User: The target is arginine deiminase from Cutibacterium.

Target sequence: MSGLDAFGLTHGPHGFQLPTQTVAVHVVDNPNNVTLVIDPSQGEQTYQFLTHRLASMGMTIAANGNNSLVFHGRGWTGAYTASADAAALTLRTGPVG

Starting minibinder sequence: LNVEVLFPVFSKEGNLIALFRYKGKIFKLIYDLKSKDVRVFSLTDPPDPKEAERVAREVAEKIVKENQ

Backbone model:
């Protein structure tokens, strides 16, 4: 397991974890919005990891299907999606609108 | 149209993948930027394919326009 800081991110919920071998293709690191685009070959693995581990990270899953998750917890809202040619995670905090 | 776009992603293969909320339900769209075909999947309830597809197309086109 790797924390967000392993990808050079300085924002996001503390203790949020991804699989150790995750390869980031692109990152956005804003105080209210963290995005991590990963190699699509890791999309299913990351979906399964998050499905099983989000609760231990203090998150509640609001939607789950089609290799995609919507969740929230600890003052953050999050979404993950994976398809054959893309996989990405976003984490947001603060006003939504 | 009252839609909340939760997360858009543009792939290098020429697809837009996005998650969105519409009427309290969460959906995933895959929009082929070249052919303009759209596929939609419901993440919360059984899909309503005709309404969901129409909404997904409108959402995808709005996202593309905003990113030009």
């Amino acid at each position: 397991m790797s924390g967000l800081d392993a990808f050079g991110l300085t924002h996001g919920p503390h203790g949020f974890q991804l699989p150790t071998q995750t390869v980031a293709v692109h990152v956005v690191d804003n105080p209210n919005n963290v995005t991590l685009v990963i190699d699509p070959s890791q999309g299913e693995q990351t979906y399964q990891f998050l499905t099983h581990r989000l609760a231990s990270m203090g998150m509640t899953i609001a939607a789950n299907g089609n290799n995609s998750l919507v969740f929230h917890g600890r003052g953050w809202t999050g979404a993950y999606t994976a398809s054959a040619d893309a996989a990405a995670l976003t984490l947001r905090t603060g006003p939504v609108g | 149209l009252n839609v909340e776009v939760l997360f858009p992603v543009f792939s290098k293969e020429g697809n837009l993948i996005a998650l969105f909320r519409y009427k309290g339900k969460i959906f995933k769209l895959i929009y082929d930027l070249k052919s303009k075909d759209v596929r939609v999947f419901s993440l919360t309830d059984p899909p309503d394919p005709k309404e969901a597809e129409r909404v997904a197309r409108e959402v995808a086109e709005k996202i593309v326009k905003e990113n030009q």

Model: The structures and binding effects here are model predictions, so experiments might show something different.

User: What does F to Y at position 7, in the binder's first strand, do?

Model: Computed binding goes down relative to the starting design, which remains the reference. F7 rests against the target's T35, A79, T81, A88, L89 and T90, and Y7 keeps only T35, A88 and T90. The added hydroxyl may be hard to accommodate on this largely nonpolar patch.

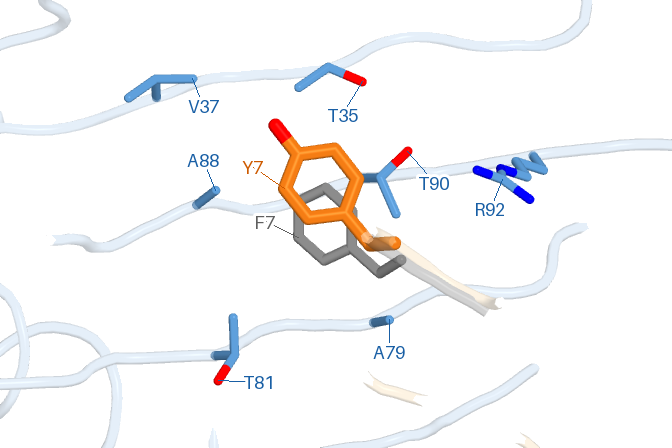
F to Y at position 7, with the old side chain gray, the new one orange and target residues, including T35, A88 and T90, blue. The close-ups each come from a single predicted structure, whose polar contacts are dashed; the description keeps to bonds found in a majority of the models.

User: And F to I at position 7?

Model: Predicted affinity rises sharply, and this mutant becomes the reference for the mutations that follow. I7 gives up the target's T35 and T81 but keeps A79, A88, L89 and T90. Binder V5 gains a backbone hydrogen bond to target R92, and binder V9 reaches target A86. A compact, branched side chain suits a strand and may let this one lie closer to the target.

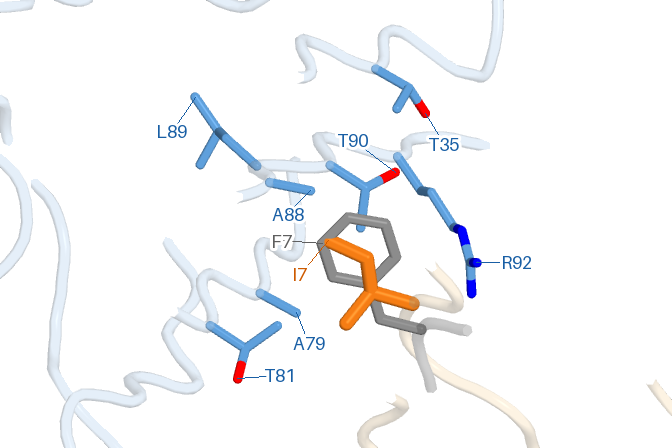
F to I at position 7, beside target A79, A88, L89 and T90.

User: What about L to S at position 19, in the second strand?

Model: The mutant is predicted to bind much more weakly. L19 sits against the target's S68 and T81, whereas serine only grazes T81, and binder L43 also loses target S68. The short polar side chain probably leaves a gap.

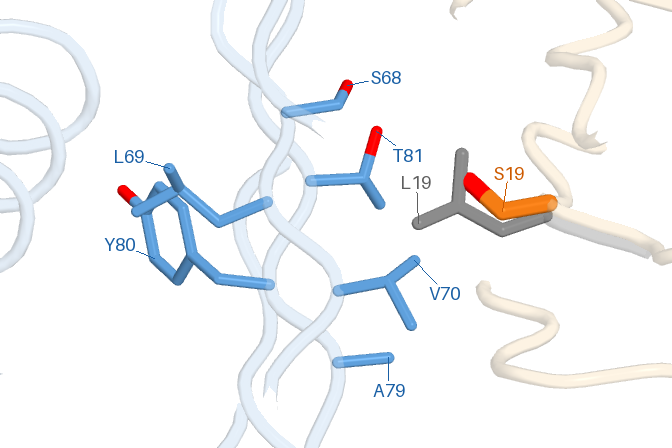
L to S at position 19, facing target S68 and T81.

User: How does L to P at position 6, in the first strand, fare?

Model: It underperforms badly in silico. L6 touches target V70 and makes a backbone hydrogen bond to target R92. Proline instead meets the target's A79, T81 and T90, and binder K28 loses its bond to target S68. Lacking a backbone NH, proline likely disrupts the strand's pairing and shifts the binder.

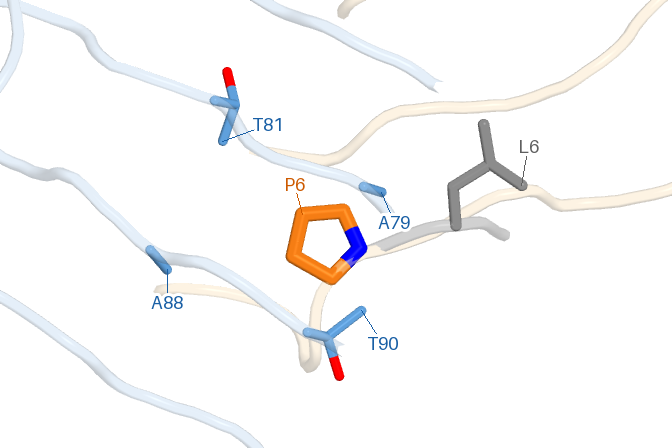
L to P at position 6 near target A79, T81 and T90, with the old binder overlaid on the new pose.

User: What happens with K to L at position 28, in the third strand?

Model: Computed binding drops steeply. K28 hydrogen bonds to the target's backbone at N66 and A82 and to the side chains of N66, S68 and T81. The mutant cannot be placed reliably, so its contacts are unknown, but a leucine side chain has no way to donate those bonds.

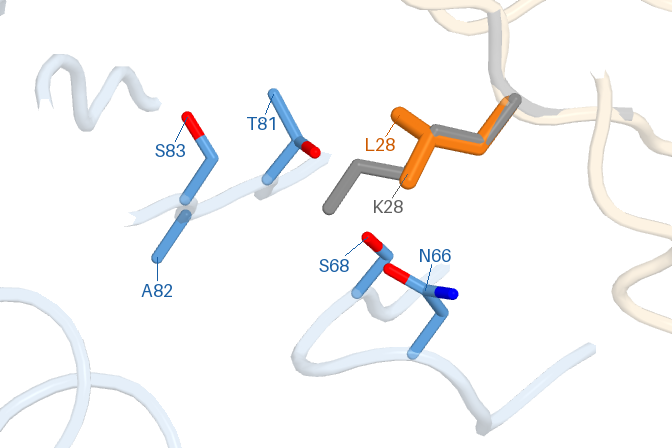
K to L at position 28, overlaid on the reference pose near target N66, S68, T81 and A82.

User: And S to N at position 11, in the first strand?

Model: Predicted affinity falls. Both residues touch and hydrogen bond to target D85, but their neighbours change: binder N15 loses its bond to D85, and binder E13 trades packing against it for a close approach of like charges. The longer asparagine may unsettle this polar cluster.

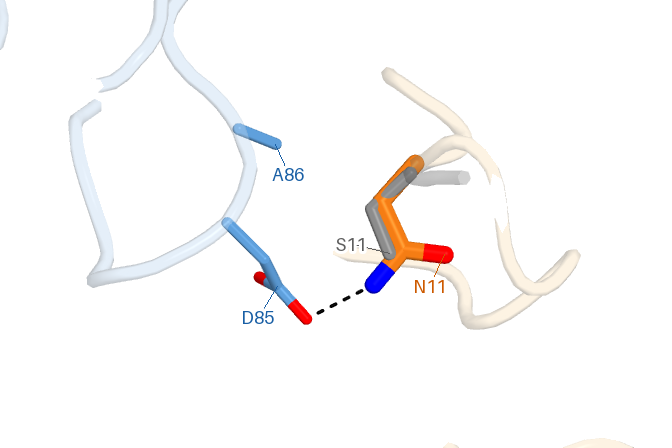
S to N at position 11, next to target D85 and A86.

User: What does L to Y at position 6 give?

Model: Computed binding goes down. Tyrosine keeps target V70 and spreads onto T77, A79 and R92, but the backbone hydrogen bond to R92 disappears. In this reference, the broader packing apparently does not make up for it.

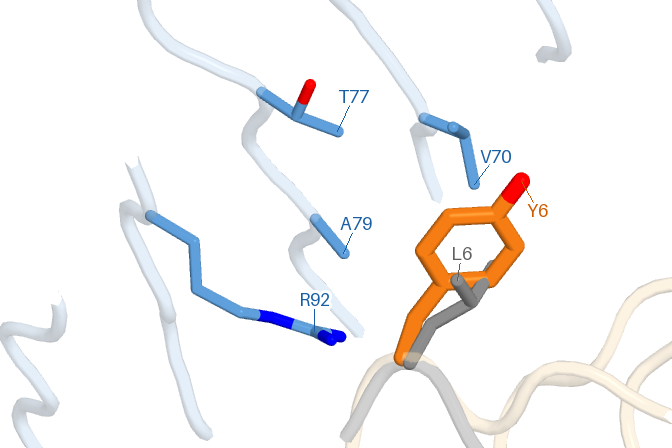
L to Y at position 6, with target V70, T77, A79 and R92.

User: Suppose L to Y at position 6 comes with L to Q at position 19 and D to G at position 45?

Model: Predicted affinity falls a long way. Y6 again exchanges its backbone bond for wider packing. Q19 keeps target T81, leaves S68 and hydrogen bonds to the backbone of Y80, while binder loop position 45 has no lasting contact either way. Binder E4 gains a salt bridge to target R92, and binder T44 replaces L43 against target A63. The loss cannot be assigned to any one mutation.

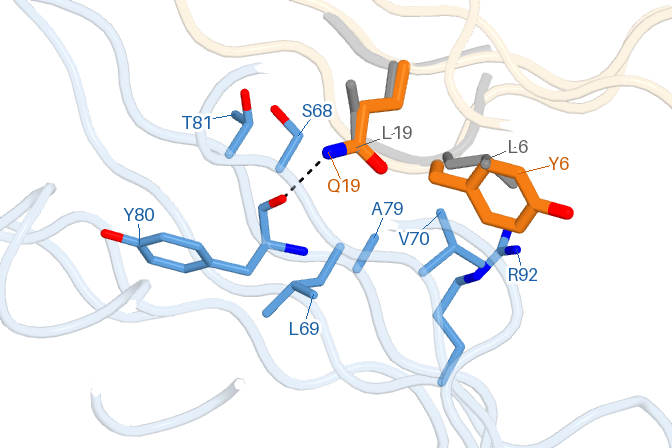
L to Q at position 19 and L to Y at position 6, near target V70, Y80, T81 and R92.

User: How about K to N at position 28?

Model: This mutant is predicted to bind far more weakly, and no dependable bound arrangement emerges. Asparagine is polar, but it is uncharged and probably too short to span the target's N66, S68, T81 and A82 as lysine does.

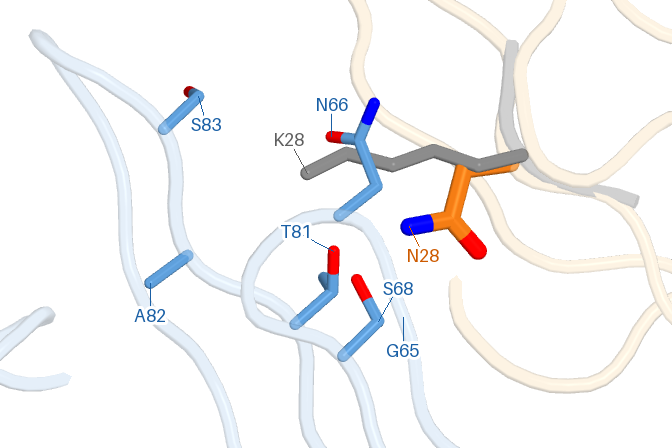
K to N at position 28, superimposed on the reference pose by target N66, S68, T81 and A82.

User: What comes of L to H at position 43, in a loop?

Model: It underperforms in silico. L43 lies against the target's A63 and S68; histidine covers A63, N64 and G65 and bonds to the G65 backbone. Binder S42 gains a backbone bond to target N66, and binder I7 swaps target L89 for Y80. However, binder K28 loses its packing and side-chain bond with N66, which may outweigh the gains.

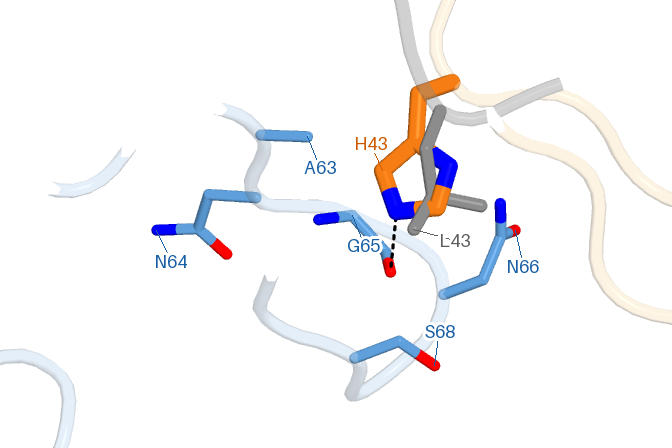
L to H at position 43, alongside target A63, N64, G65 and S68.

User: And L to Q at position 19 on its own?

Model: Predicted affinity falls. Glutamine retains target T81 and bonds to the Y80 backbone but loses S68. Binder L6 leaves target V70, and binder I7 shifts from target L89 to Y80. Together with the serine mutant, this suggests that position 19 needs nonpolar bulk.

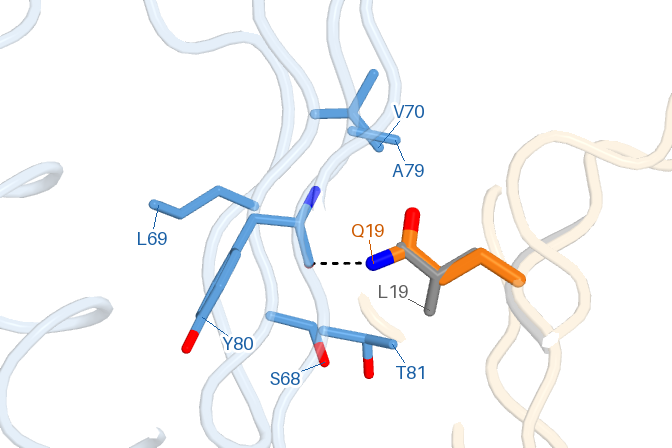
L to Q at position 19, opposite target S68, Y80 and T81.

User: What does E to K at position 13, in a loop, do?

Model: Computed binding stays about the same, so the reference keeps E13. Either side chain leans on target D85. Reversing the charge might be expected to attract the aspartate, but no salt bridge appears.

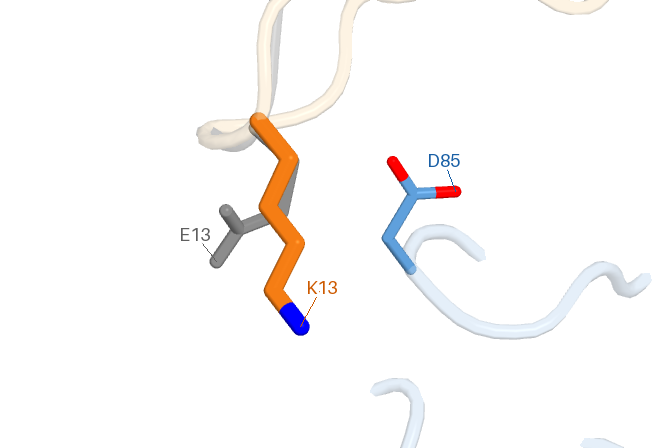
E to K at position 13, beside target D85.

User: And F to M at position 41, in the fourth strand?

Model: Predicted affinity is essentially unchanged, and F41 stays. Methionine rests on target N66 just as phenylalanine does, so this contact does not seem to require a ring.

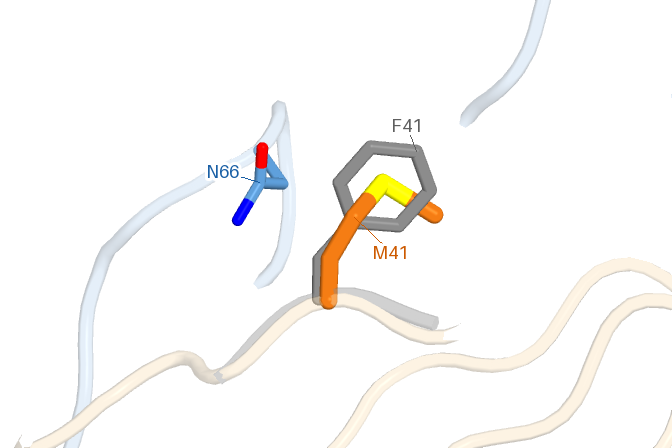
F to M at position 41, next to target N66.

User: What about P to A at position 47, in a loop?

Model: Computed binding goes up, and this mutant is the new reference. Neither residue holds a steady contact with the target, and binder L43 loses the target's A63 and S68. The contacts do not explain the gain.

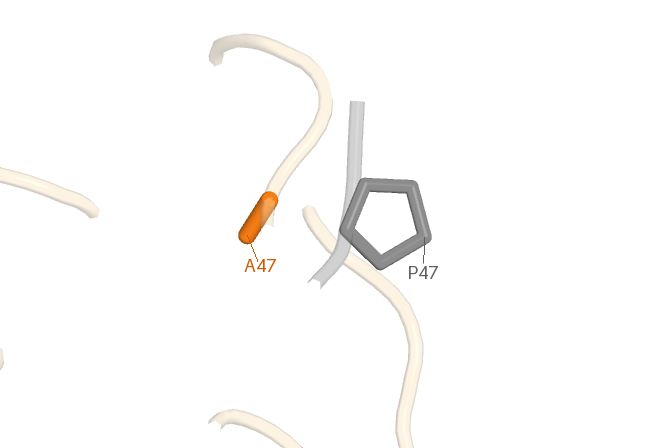
P to A at position 47, with no target residue near enough to show.

User: How does the binder fare with L to Y at position 6, P to Y at position 8 and D to G at position 45?

Model: It is predicted to bind more tightly, and all three mutations enter the reference. Y6 keeps target V70 and adds T77 and A79, while losing the backbone bond to R92. Position 8 in the first strand and position 45 in the loop make no persistent target contact before or after. Replacing a proline might help the strand, but no mutation is isolated here, and Y6 alone underperforms in the earlier reference.

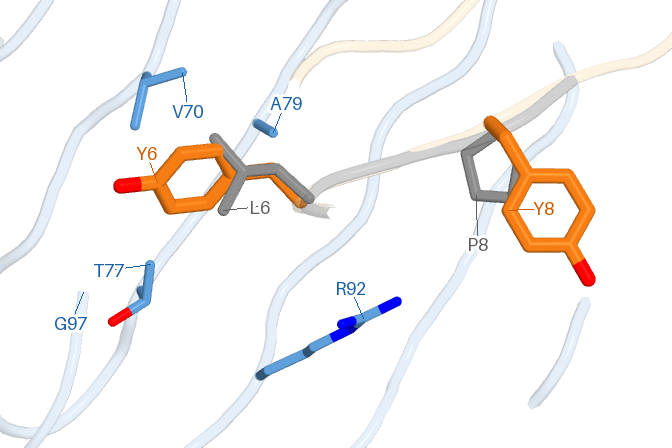
L to Y at position 6 and P to Y at position 8, with target V70, T77, A79 and R92.

User: What about V to Y at position 5, I to W at position 7 and S to Y at position 11, all in the first strand?

Model: Computed binding goes down sharply. Y5 preserves the backbone bond to target R92, and W7 trades target L89 for T81. Y11 touches the target's V37, D85 and A86 but lacks serine's hydrogen bond to D85. Binder E13 and N15 lose their contacts with D85, and binder V9 leaves target A86. The large rings may crowd the strand, though their separate effects are unknown.

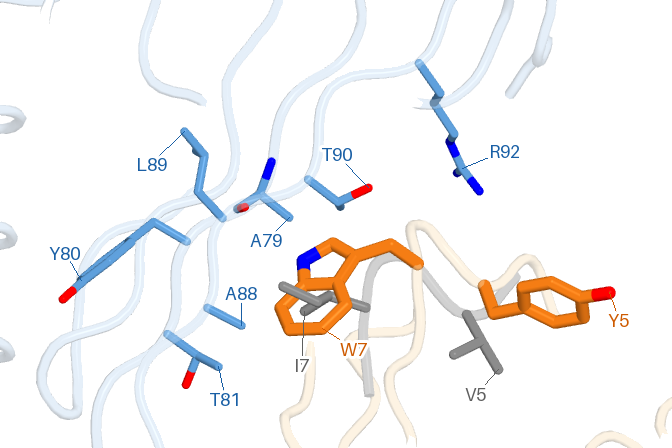
I to W at position 7 and V to Y at position 5, near target A79, T81, A88, T90 and R92.

User: What happens with I to M at position 17, in the second strand?

Model: The mutant roughly matches the reference in silico, so I17 is retained. Methionine keeps target T81 and extends to A82, S83 and A86, but touching more of the surface brings no clear predicted benefit.

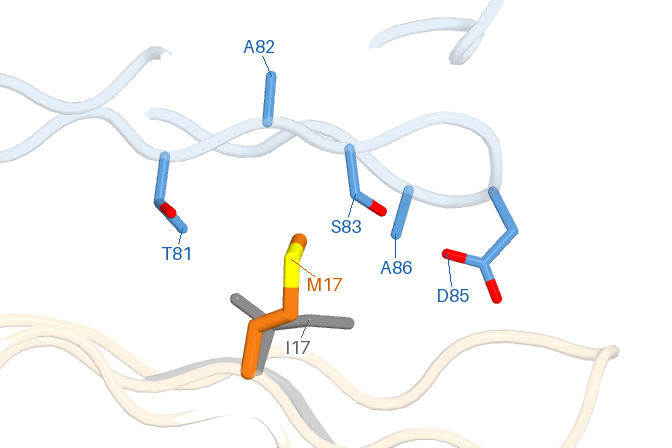
I to M at position 17, by target T81, A82, S83 and A86.

User: And K to T at position 28?

Model: Predicted affinity falls steeply. In this reference, lysine bonds to the target's N66, S68 and A82, whereas threonine merely brushes N66 and S68, presumably for lack of reach. Binder L19 gains target V70, but binder V5, Y6 and I17 lose their respective contacts with target R92, T77 and T81.

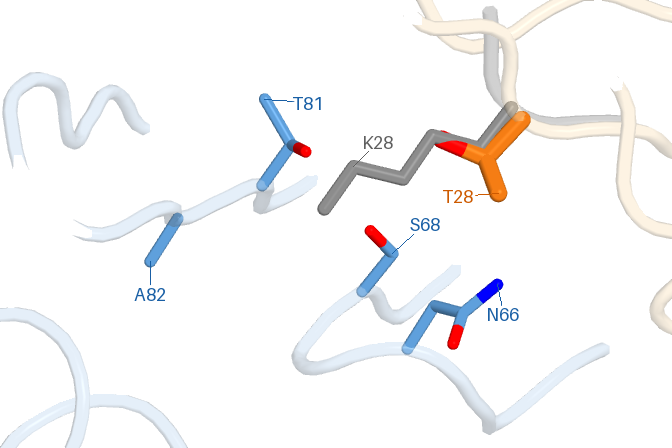
K to T at position 28, facing target N66, S68, T81 and A82.

User: What does K to E at position 28 do?

Model: It underperforms by a wide margin in silico. Glutamate still touches and hydrogen bonds to target N66, but the bonds to S68 and to the backbone of N66 and A82 vanish, and binder F41 loses N66. Backbone carbonyls need a donor, which a carboxylate cannot supply. The site appears to favor a long, positively charged donor.

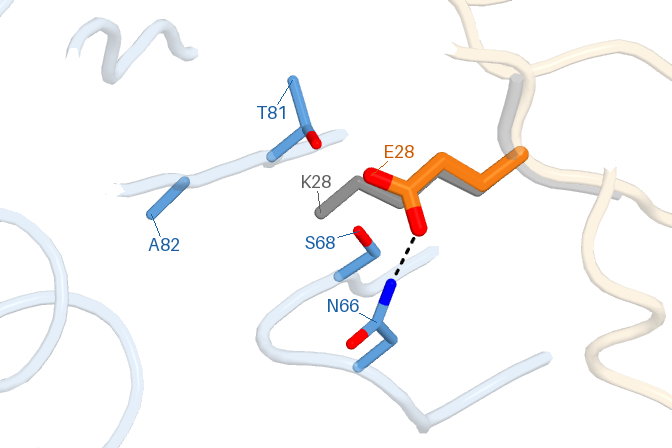
K to E at position 28, among target N66, S68, T81 and A82.

User: Which design ranks highest overall?

Model: The current reference does, with this sequence: LNVEVYIYVFSKEGNLIALFRYKGKIFKLIYDLKSKDVRVFSLTGPADPKEAERVAREVAEKIVKENQ

It carries L to Y at position 6, F to I at position 7, P to Y at position 8, D to G at position 45 and P to A at position 47. It is predicted to bind far more tightly than the start, and its interface is modelled with confidence.

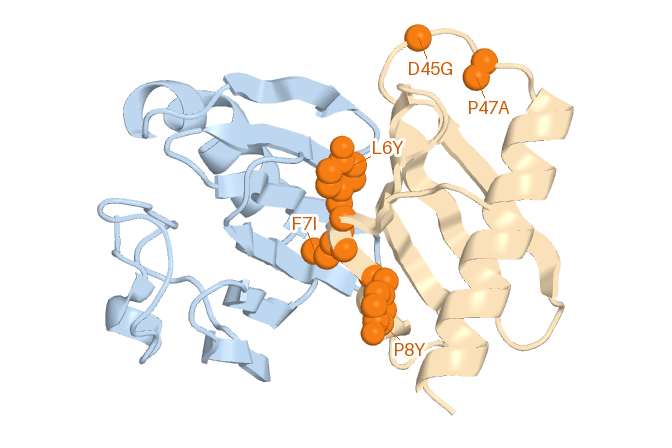
The final complex, with the target pale blue, the binder pale orange and side chains that differ from the start as orange spheres.

User: What does this target want from a binder?

Model: The predictions favor binder strands lying against the target's strands, with snug nonpolar packing around a polar anchor. That anchor is binder K28, which donates hydrogen bonds to the target's N66, S68 and A82. For packing, they favor a compact, branched isoleucine at position 7 over target A79, A88, L89 and T90, and leucine at position 19 against target S68 and T81. A small serine at position 11 works with binder N15 to hold target D85.

Binder V5 adds a backbone bond to target R92, and binder Y6 and I26 cover target V70, although tyrosine at position 6 is favored only alongside Y8, G45 and A47. Alanine at position 47 helps without a steady contact, and positions 13, 17 and 41 tolerate the mutations tried.

The predictions argue against replacing K28, and against proline at position 6, aromatic rings at 7, larger residues at 11, polar residues at 19 and histidine at 43. They generally favor preserving the existing packing and hydrogen bonds over adding contacts at their expense.